Mutating a minibinder against a VapC family toxin

The target is a bacterial VapC family toxin from a type II toxin-antitoxin system.

Target sequence: MTYLLDAHTLLWFVAGDATLPLSVRNLIEDRKTRRFVSIATLWEIAIKVNLGKLTMAVGFKELAPHYLLENDMSILPISVPHLQRFVQLPYHHRDPFDRLLIAQSIVEDMPILSRDGVFDAYDSERIWG

Starting binder, the first reference: ISEEELELLKQINQEAVDMIVDDLLDEIPDEDGDSSEEIKKKVEEEIKTIEKLFEDMIDFIEELEAQQ

Predicted complex (target, then binder):
Amino acid sequence: MTYLLDAHTLLWFVAGDATLPLSVRNLIEDRKTRRFVSIATLWEIAIKVNLGKLTMAVGFKELAPHYLLENDMSILPISVPHLQRFVQLPYHHRDPFDRLLIAQSIVEDMPILSRDGVFDAYDSERIWG
Amino acid sequence: ISEEELELLKQINQEAVDMIVDDLLDEIPDEDGDSSEEIKKKVEEEIKTIEKLFEDMIDFIEELEAQQ
């Protein structure tokens, strides 16, 4: 099974935060699963940290790319098919980072590990404990 | 990065700028001070930060493409 993590899921995993349900943590740690973090997610995190809207347990430079690779997480690049799907998405909410992540999830057939129920308005699959 | 990819990424960046600026304008509480110039300065600073990070993200993508 291949899963795509949203920003909060990634950050809660990295910090060991109990907000991440045990079932979701078990999916992320399962050797039978493949885990991706989108460049869109890294981009969102960098902006929020630099605007003072997000505090990280580890520095952003430590997070990407080395921390992800050491924790068996792959970086999902942004491709033309992802961007083409992004422009076609219904406008159920505004956040372009979420909408790009959703587009990638649909194109790659990767469920998103996210607590945010707004993703349920789209054709993507969301998993949360 | 192809030119098509860059154009679409620039569009996404502009949408992010617009969203963040609108959120900033909605969150500024001290309207009694007629702080129009202070608000403009905060908006400009956040836009500069986002634009710098867009360039950094483009550099990061190109760096990943160069890896073995």
């Amino acid at each position: 099974m291949t899963y795509l993590l949203d920003a909060h899921t990634l950050l809660w995993f990295v910090a060991g935060d109990a907000t991440l349900p045990l079932s979701v943590r078990n999916l992320i740690e399962d050797r039978k699963t493949r885990r991706f973090v989108s460049i869109a997610t890294l981009w969102e995190i960098a902006i929020k940290v630099n605007l003072g809207k997000l505090t990280m347990a580890v520095g952003f430079k430590e997070l990407a790319p080395h921390y992800l690779l050491e924790n068996d997480m792959s970086i999902l690049p942004i491709s033309v098919p992802h961007l083409q799907r992004f422009v076609q998405l219904p406008y159920h909410h505004r956040d372009p980072f979420d909408r790009l992540l959703i587009a990638q999830s649909i194109v790659e057939d990767m469920p998103i590990l996210s607590r945010d129920g707004v993703f349920d308005a789209y054709d993507s699959e969301r998993i949360w404990g | 990065i192809s030119e098509e990819e860059l154009e679409l990424l620039k569009q996404i960046n502009q949408e992010a700028v617009d969203m963040i600026v609108d959120d900033l304008l909605d969150e500024i509480p001290d309207e009694d001070g007629d702080s129009s110039e202070e608000i403009k300065k905060k908006v400009e600073e956040e836009i500069k930060t986002i634009e710098k990070l867009f360039e950094d993200m483009i550099d990061f993508i190109e760096e990943l493409e160069a890896q073995q």

All structures and effects on binding described here come from computation, not measurement.

Binder N13 touches target W43, and binder M19 lies against target R94, D95 and P96. What does N13H+M19Q do?

It is predicted to weaken binding greatly, and the starting design stays. No reliable pose emerges. Glutamine may sacrifice methionine's nonpolar contact, but either mutation could be responsible.

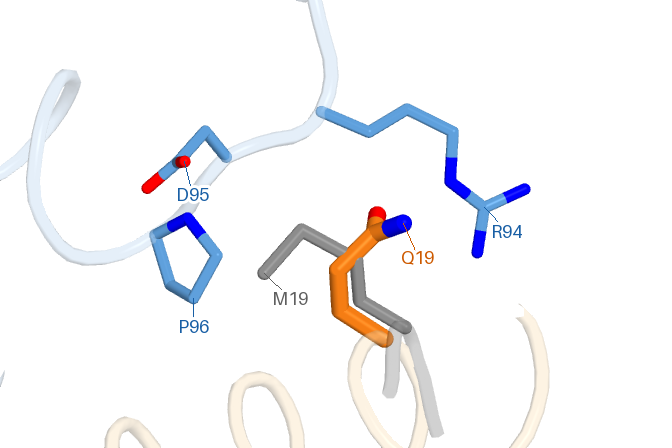
Binder M19Q, old side chain gray and new orange, with target R94, D95 and P96 in blue. Dashes in these pictures mark polar contacts in a single prediction; only those that persist from model to model count as bonds in the text.

What about E5I+F54L, where binder E5 meets target V80 and L83, and binder F54 meets target W43?

Predicted binding is far weaker, and the pair is dropped. The binder's placement is uncertain, though leucine may cover the tryptophan less well than an aromatic ring.

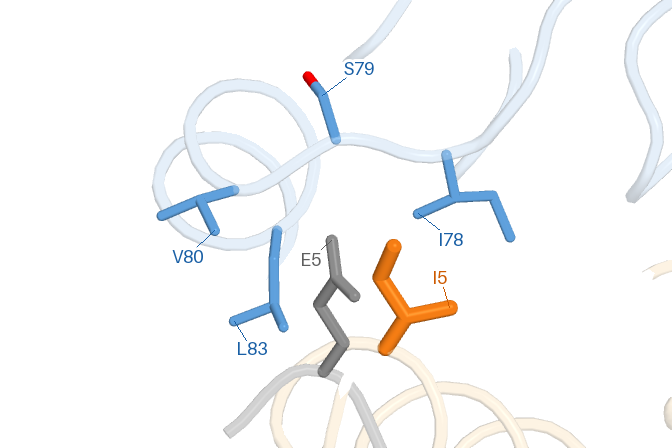
Binder E5I beside target I78, S79, V80 and L83.

Binder I12 sits among target W43, F86 and L100, while binder A16 and I61 touch target F97 and I39, respectively. How does I12V+A16V+I61E fare?

This variant is predicted to weaken binding sharply and is discarded. It has no dependable pose; crowding at F97 or a charge beside nonpolar I39 could be the cause.

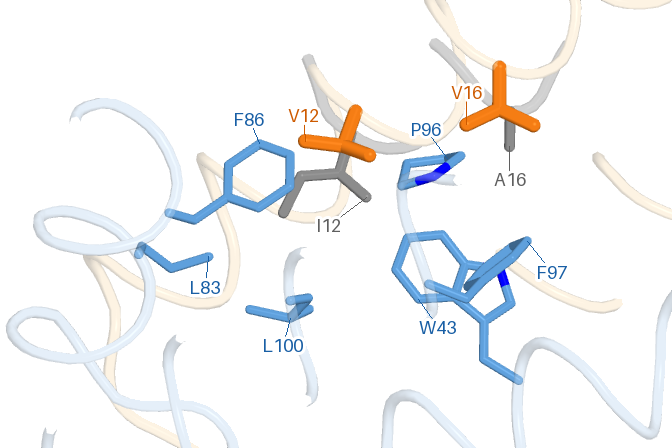
Binder I12V+A16V, overlaid on the reference pose, near target W43, F86, F97 and L100.

Binder E5 contacts target V80 and L83, binder L53 target A46, I47 and N50, and binder L64 target I75. What follows from E5H+L53E+L64M?

The trio is predicted to strengthen binding and becomes the reference. Each position keeps its neighbors, while H5 adds a hydrogen bond to the backbone of target I78, E53 hydrogen-bonds to N50, and M64 reaches target I39. Any of these could contribute.

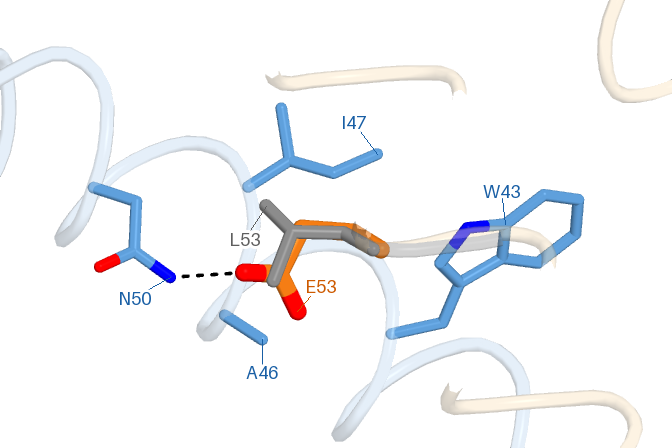
Binder L53E with target A46, I47 and N50.

Binder I50 rests on target I47, and binder E53 touches target A46 and I47 while hydrogen-bonding to N50. What does I50A+E53M do?

Modelled binding weakens greatly, so the reference stands. No trustworthy pose results, but alanine probably loses nonpolar contact, and methionine is a poor hydrogen-bond partner.

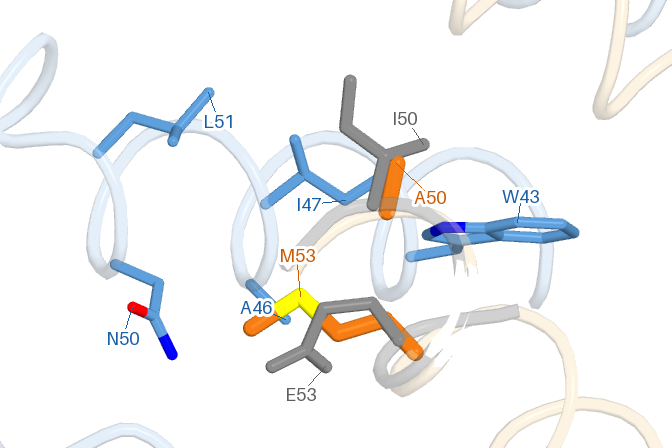
Binder I50A+E53M near target W43, A46, I47 and N50.

Binder I12 contacts target W43, F86 and L100, and binder M19 runs along target R94 to F97. How does I12Y+M19W compare?

It is predicted to weaken binding and is set aside. W19 keeps the same partners, and Y12 adds target L83 and P96, hydrogen-bonding to the latter's backbone. However, binder H5, E15 and A16 lose target L83, P96 and F97, respectively. Despite gains elsewhere, the larger rings may displace the first helix.

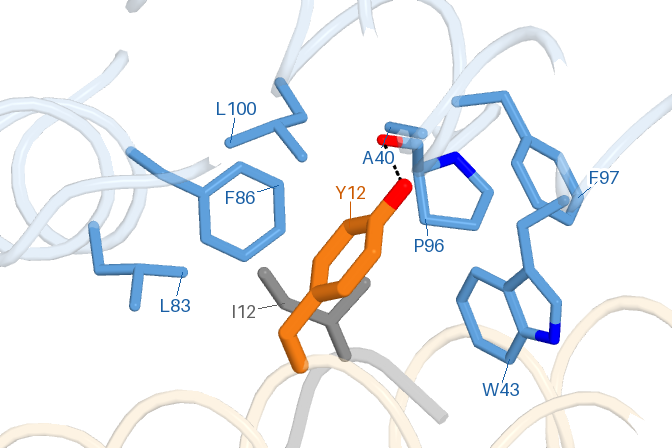
Binder I12Y among target W43, L83, F86, P96 and L100.

What happens with T49I+I61L, given that binder T49 touches target N50 and L51, and binder I61 touches target I39?

Predicted binding strengthens, and both mutations are carried forward. I49 keeps the same neighbors, and L61 adds target P77. Isoleucine may suit nonpolar L51 better than threonine does, although the two effects cannot be separated.

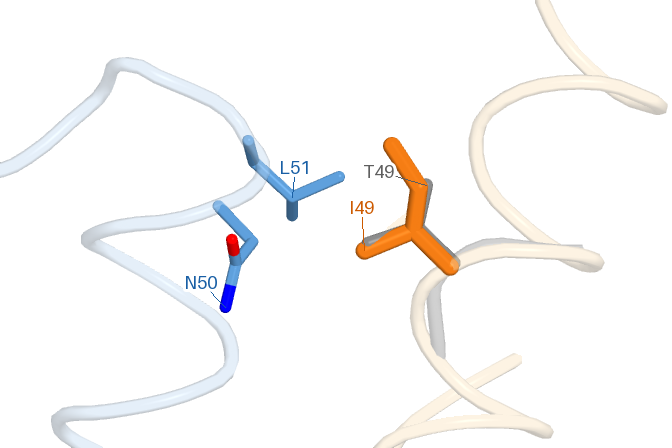
Binder T49I against target N50 and L51.

Binder D18 has a backbone hydrogen bond with target R94, binder I20 touches target L51, and binder M64 now meets target I39, I75 and P77. What comes of D18E+I20S+M64E?

A large predicted weakening leaves the reference unchanged. The pose is unresolved, plausibly because two nonpolar contacts become polar or charged.

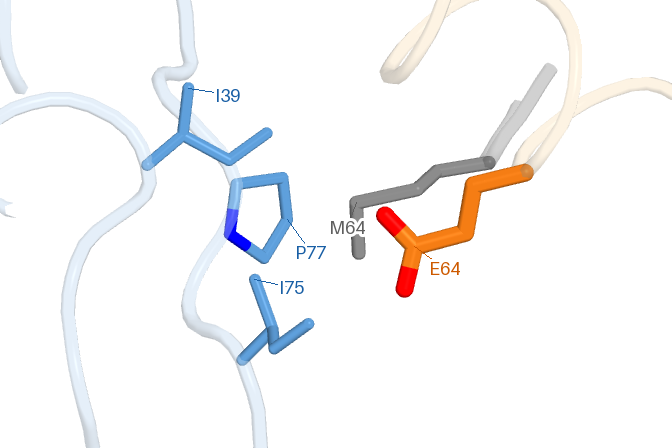
Binder M64E, overlaid on the reference pose, with target I39, I75 and P77.

With binder I12 against target W43, F86 and L100, and binder I50 against target I47, what does I12F+I50A do?

The pair is predicted to weaken binding greatly and is not kept. F12 adds target P96 and F97, but A50 loses I47 and only grazes W43. Binder H5 and M64 also lose target L83 and I39, respectively. Too much bulk at 12, too little at 50, or both may be responsible.

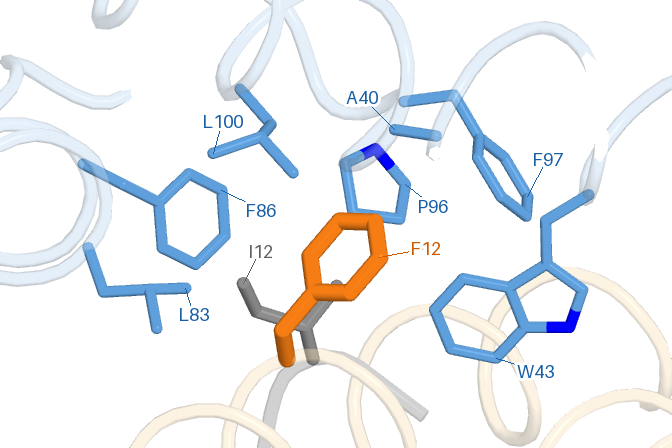
Binder I12F among target W43, F86, P96, F97 and L100.

Binder I12 still meets target W43, F86 and L100, and binder F60 covers target I39 and I75. How does I12V+F60T fare?

This variant is predicted to strengthen binding and takes over as the reference. V12 retains those partners, while T60 keeps only I39. Binder E15 gains a hydrogen bond to target Y91 and binder M57 reaches target I78, though binder H5 and M64 lose target L83 and I39. Smaller side chains may let the helices settle differently. The earlier setback involving I12V thus probably owes more to A16V or I61E.

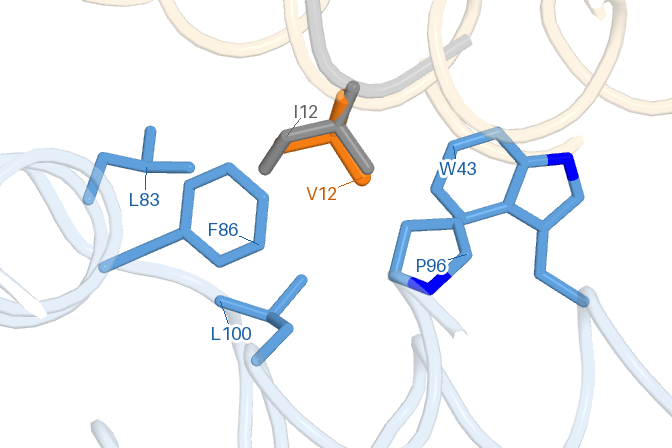
Binder I12V with target W43, F86 and L100.

Binder H5 hydrogen-bonds to target I78, binder M19 lines target R94 to F97, and binder T60 touches target I39. What is the effect of H5L+M19E+T60S?

Computed binding is much weaker, and the reference holds. No pose is convincing. Leucine's side chain cannot hydrogen-bond, and glutamate may be unwelcome beside target D95 and F97.

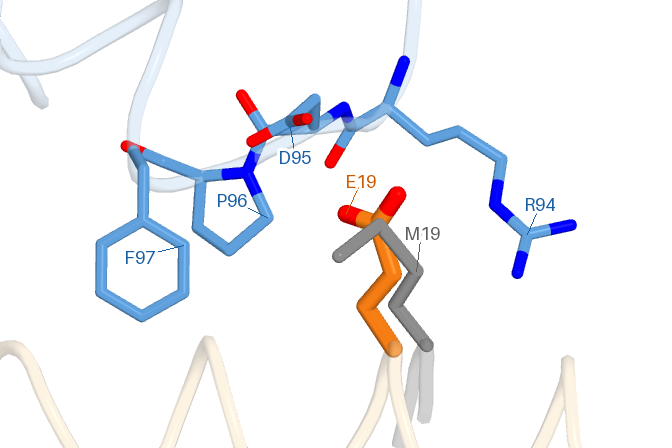
Binder M19E alongside target R94, D95, P96 and F97.

Binder D32, in a loop, has no lasting contact with the target, while binder E46 leans on target L51. What does D32G+E46A do?

Predicted binding is essentially unchanged, and neither mutation is adopted. G32 also lacks a lasting contact and A46 only brushes L51, suggesting that neither original side chain contributes much.

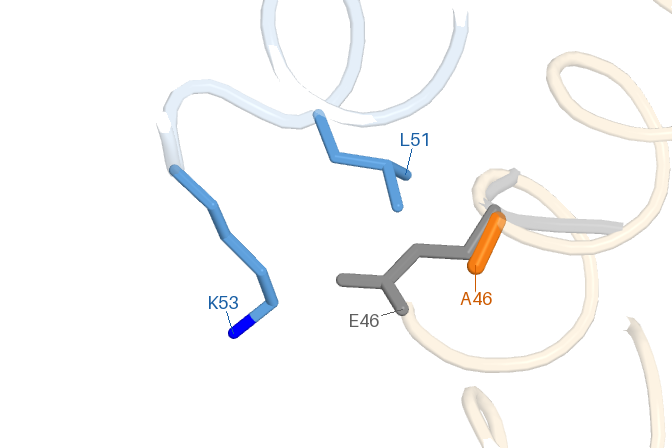
Binder E46A near target L51 and K53.

Binder H5 bonds to the backbone of target I78 and touches S79 and V80; binder I49 meets target N50 and L51. How does H5I+I49Y compare?

It is predicted to weaken binding greatly and is dropped. Y49 keeps its neighbors, but I5 retains only V80. Binder E4 loses its hydrogen bond to target Q84, and binder V12 and M57 lose target L100 and I78. Histidine may help position the first helix, though tyrosine's bulk could also matter.

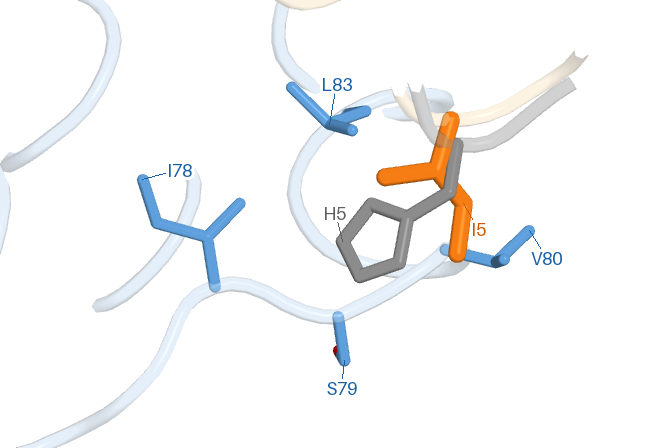
Binder H5I beside target I78, S79 and V80.

What results from F54H+T60Q, where binder F54 touches target W43 and binder T60 touches target I39?

Binding is expected to weaken sharply, so the reference stays. Without a reliable pose the cause is uncertain, but the more polar histidine may be a poorer partner for W43.

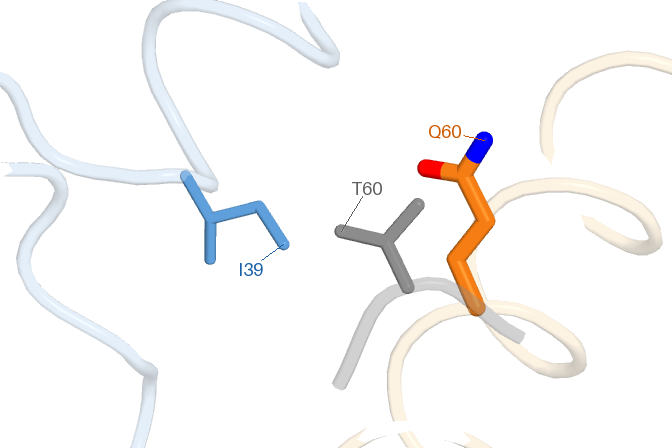
Binder T60Q, overlaid on the reference pose, next to target I39.

Binder E15 touches target F86 and P96, hydrogen-bonds to Y91 and forms a salt bridge with R99. Binder D22 pairs with target R94. What does E15R+D22E do?

Predicted binding falls steeply, and the variant is discarded. Its placement is unclear. Reversing the charge beside R99 is the likelier cause, since D22E keeps its acid.

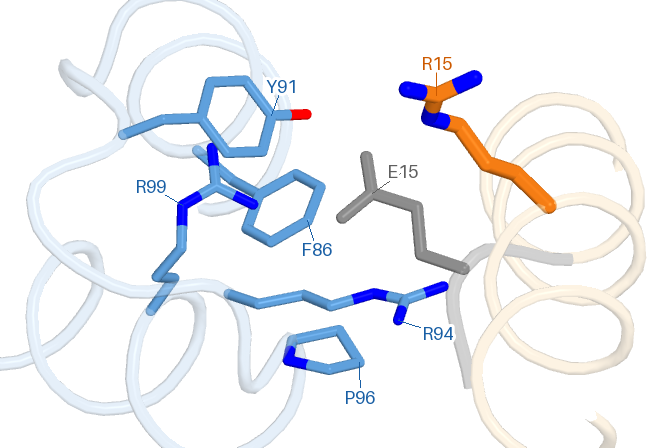
Binder E15R, overlaid on the reference pose, with target F86, Y91, P96 and R99.

Given binder D22's salt bridge with target R94 and binder L61's contact with target P77, how does D22I+L61V fare?

The pair is predicted to weaken binding and is not kept. V61 trades P77 for target I39. I22 touches R94 without a salt bridge, and binder D18 and M19 lose their hold on that arginine. Binder D23 pairs with it instead, perhaps an incomplete substitute.

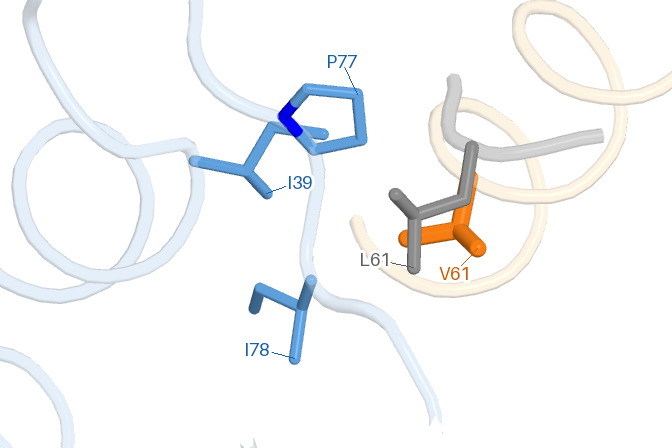
Binder L61V near target I39, P77 and I78.

Binder D22 pairs with target R94, binder E53 hydrogen-bonds to target N50, and binder L61 touches target P77. What follows from D22V+E53Q+L61F?

Modelled binding is far weaker, and the reference remains. V22 and Q53 lose those polar bonds, and binder D18 loses its own to R94, although binder D23 again steps in. F61 adds target I39 and I78 as binder M57 loses I39. The extra nonpolar contact apparently cannot offset these losses.

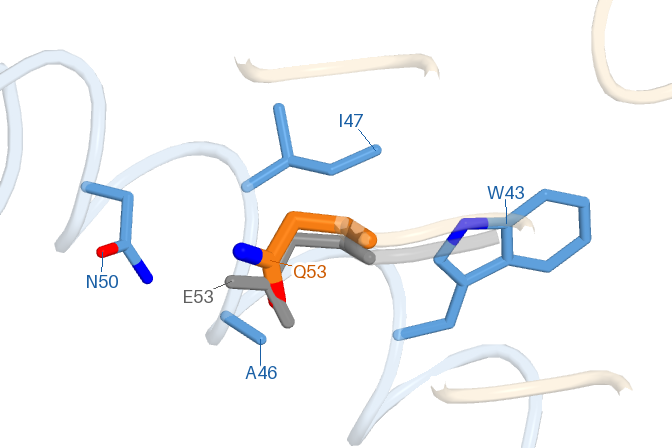
Binder E53Q with target A46, I47 and N50.

The best design overall is E5H+I12V+T49I+L53E+F60T+I61L+L64M, with a confidently modelled interface and much stronger predicted binding than the start.

Final sequence: ISEEHLELLKQVNQEAVDMIVDDLLDEIPDEDGDSSEEIKKKVEEEIKIIEKEFEDMIDTLEEMEAQQ

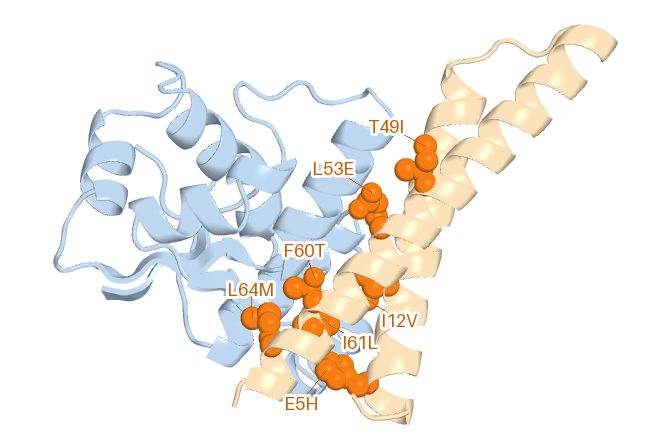
The final complex, target pale blue and binder pale orange, with side chains that differ from the start as orange spheres.

Because the mutations come in groups, what this target wants at each position is an inference. On the binder's first helix, the predictions favor histidine at 5 for the backbone of target I78, compact valine at 12 against target W43, F86 and L100, and methionine at 19 along target R94 to F97. They also favor acids at 15 and 22, facing target R99 and R94.

On the second helix, they favor isoleucines at 49 and 50 for target L51 and I47, glutamate at 53 for target N50, and phenylalanine at 54 for target W43. Threonine at 60, leucine at 61 and methionine at 64 suit the patch formed by target I39, I75 and P77. The predictions argue against aromatic bulk at 12, alanine at 50, polar replacements at 19, 54, 61 or 64, and giving up the hydrogen bonds and salt bridges at 5, 15, 22 and 53.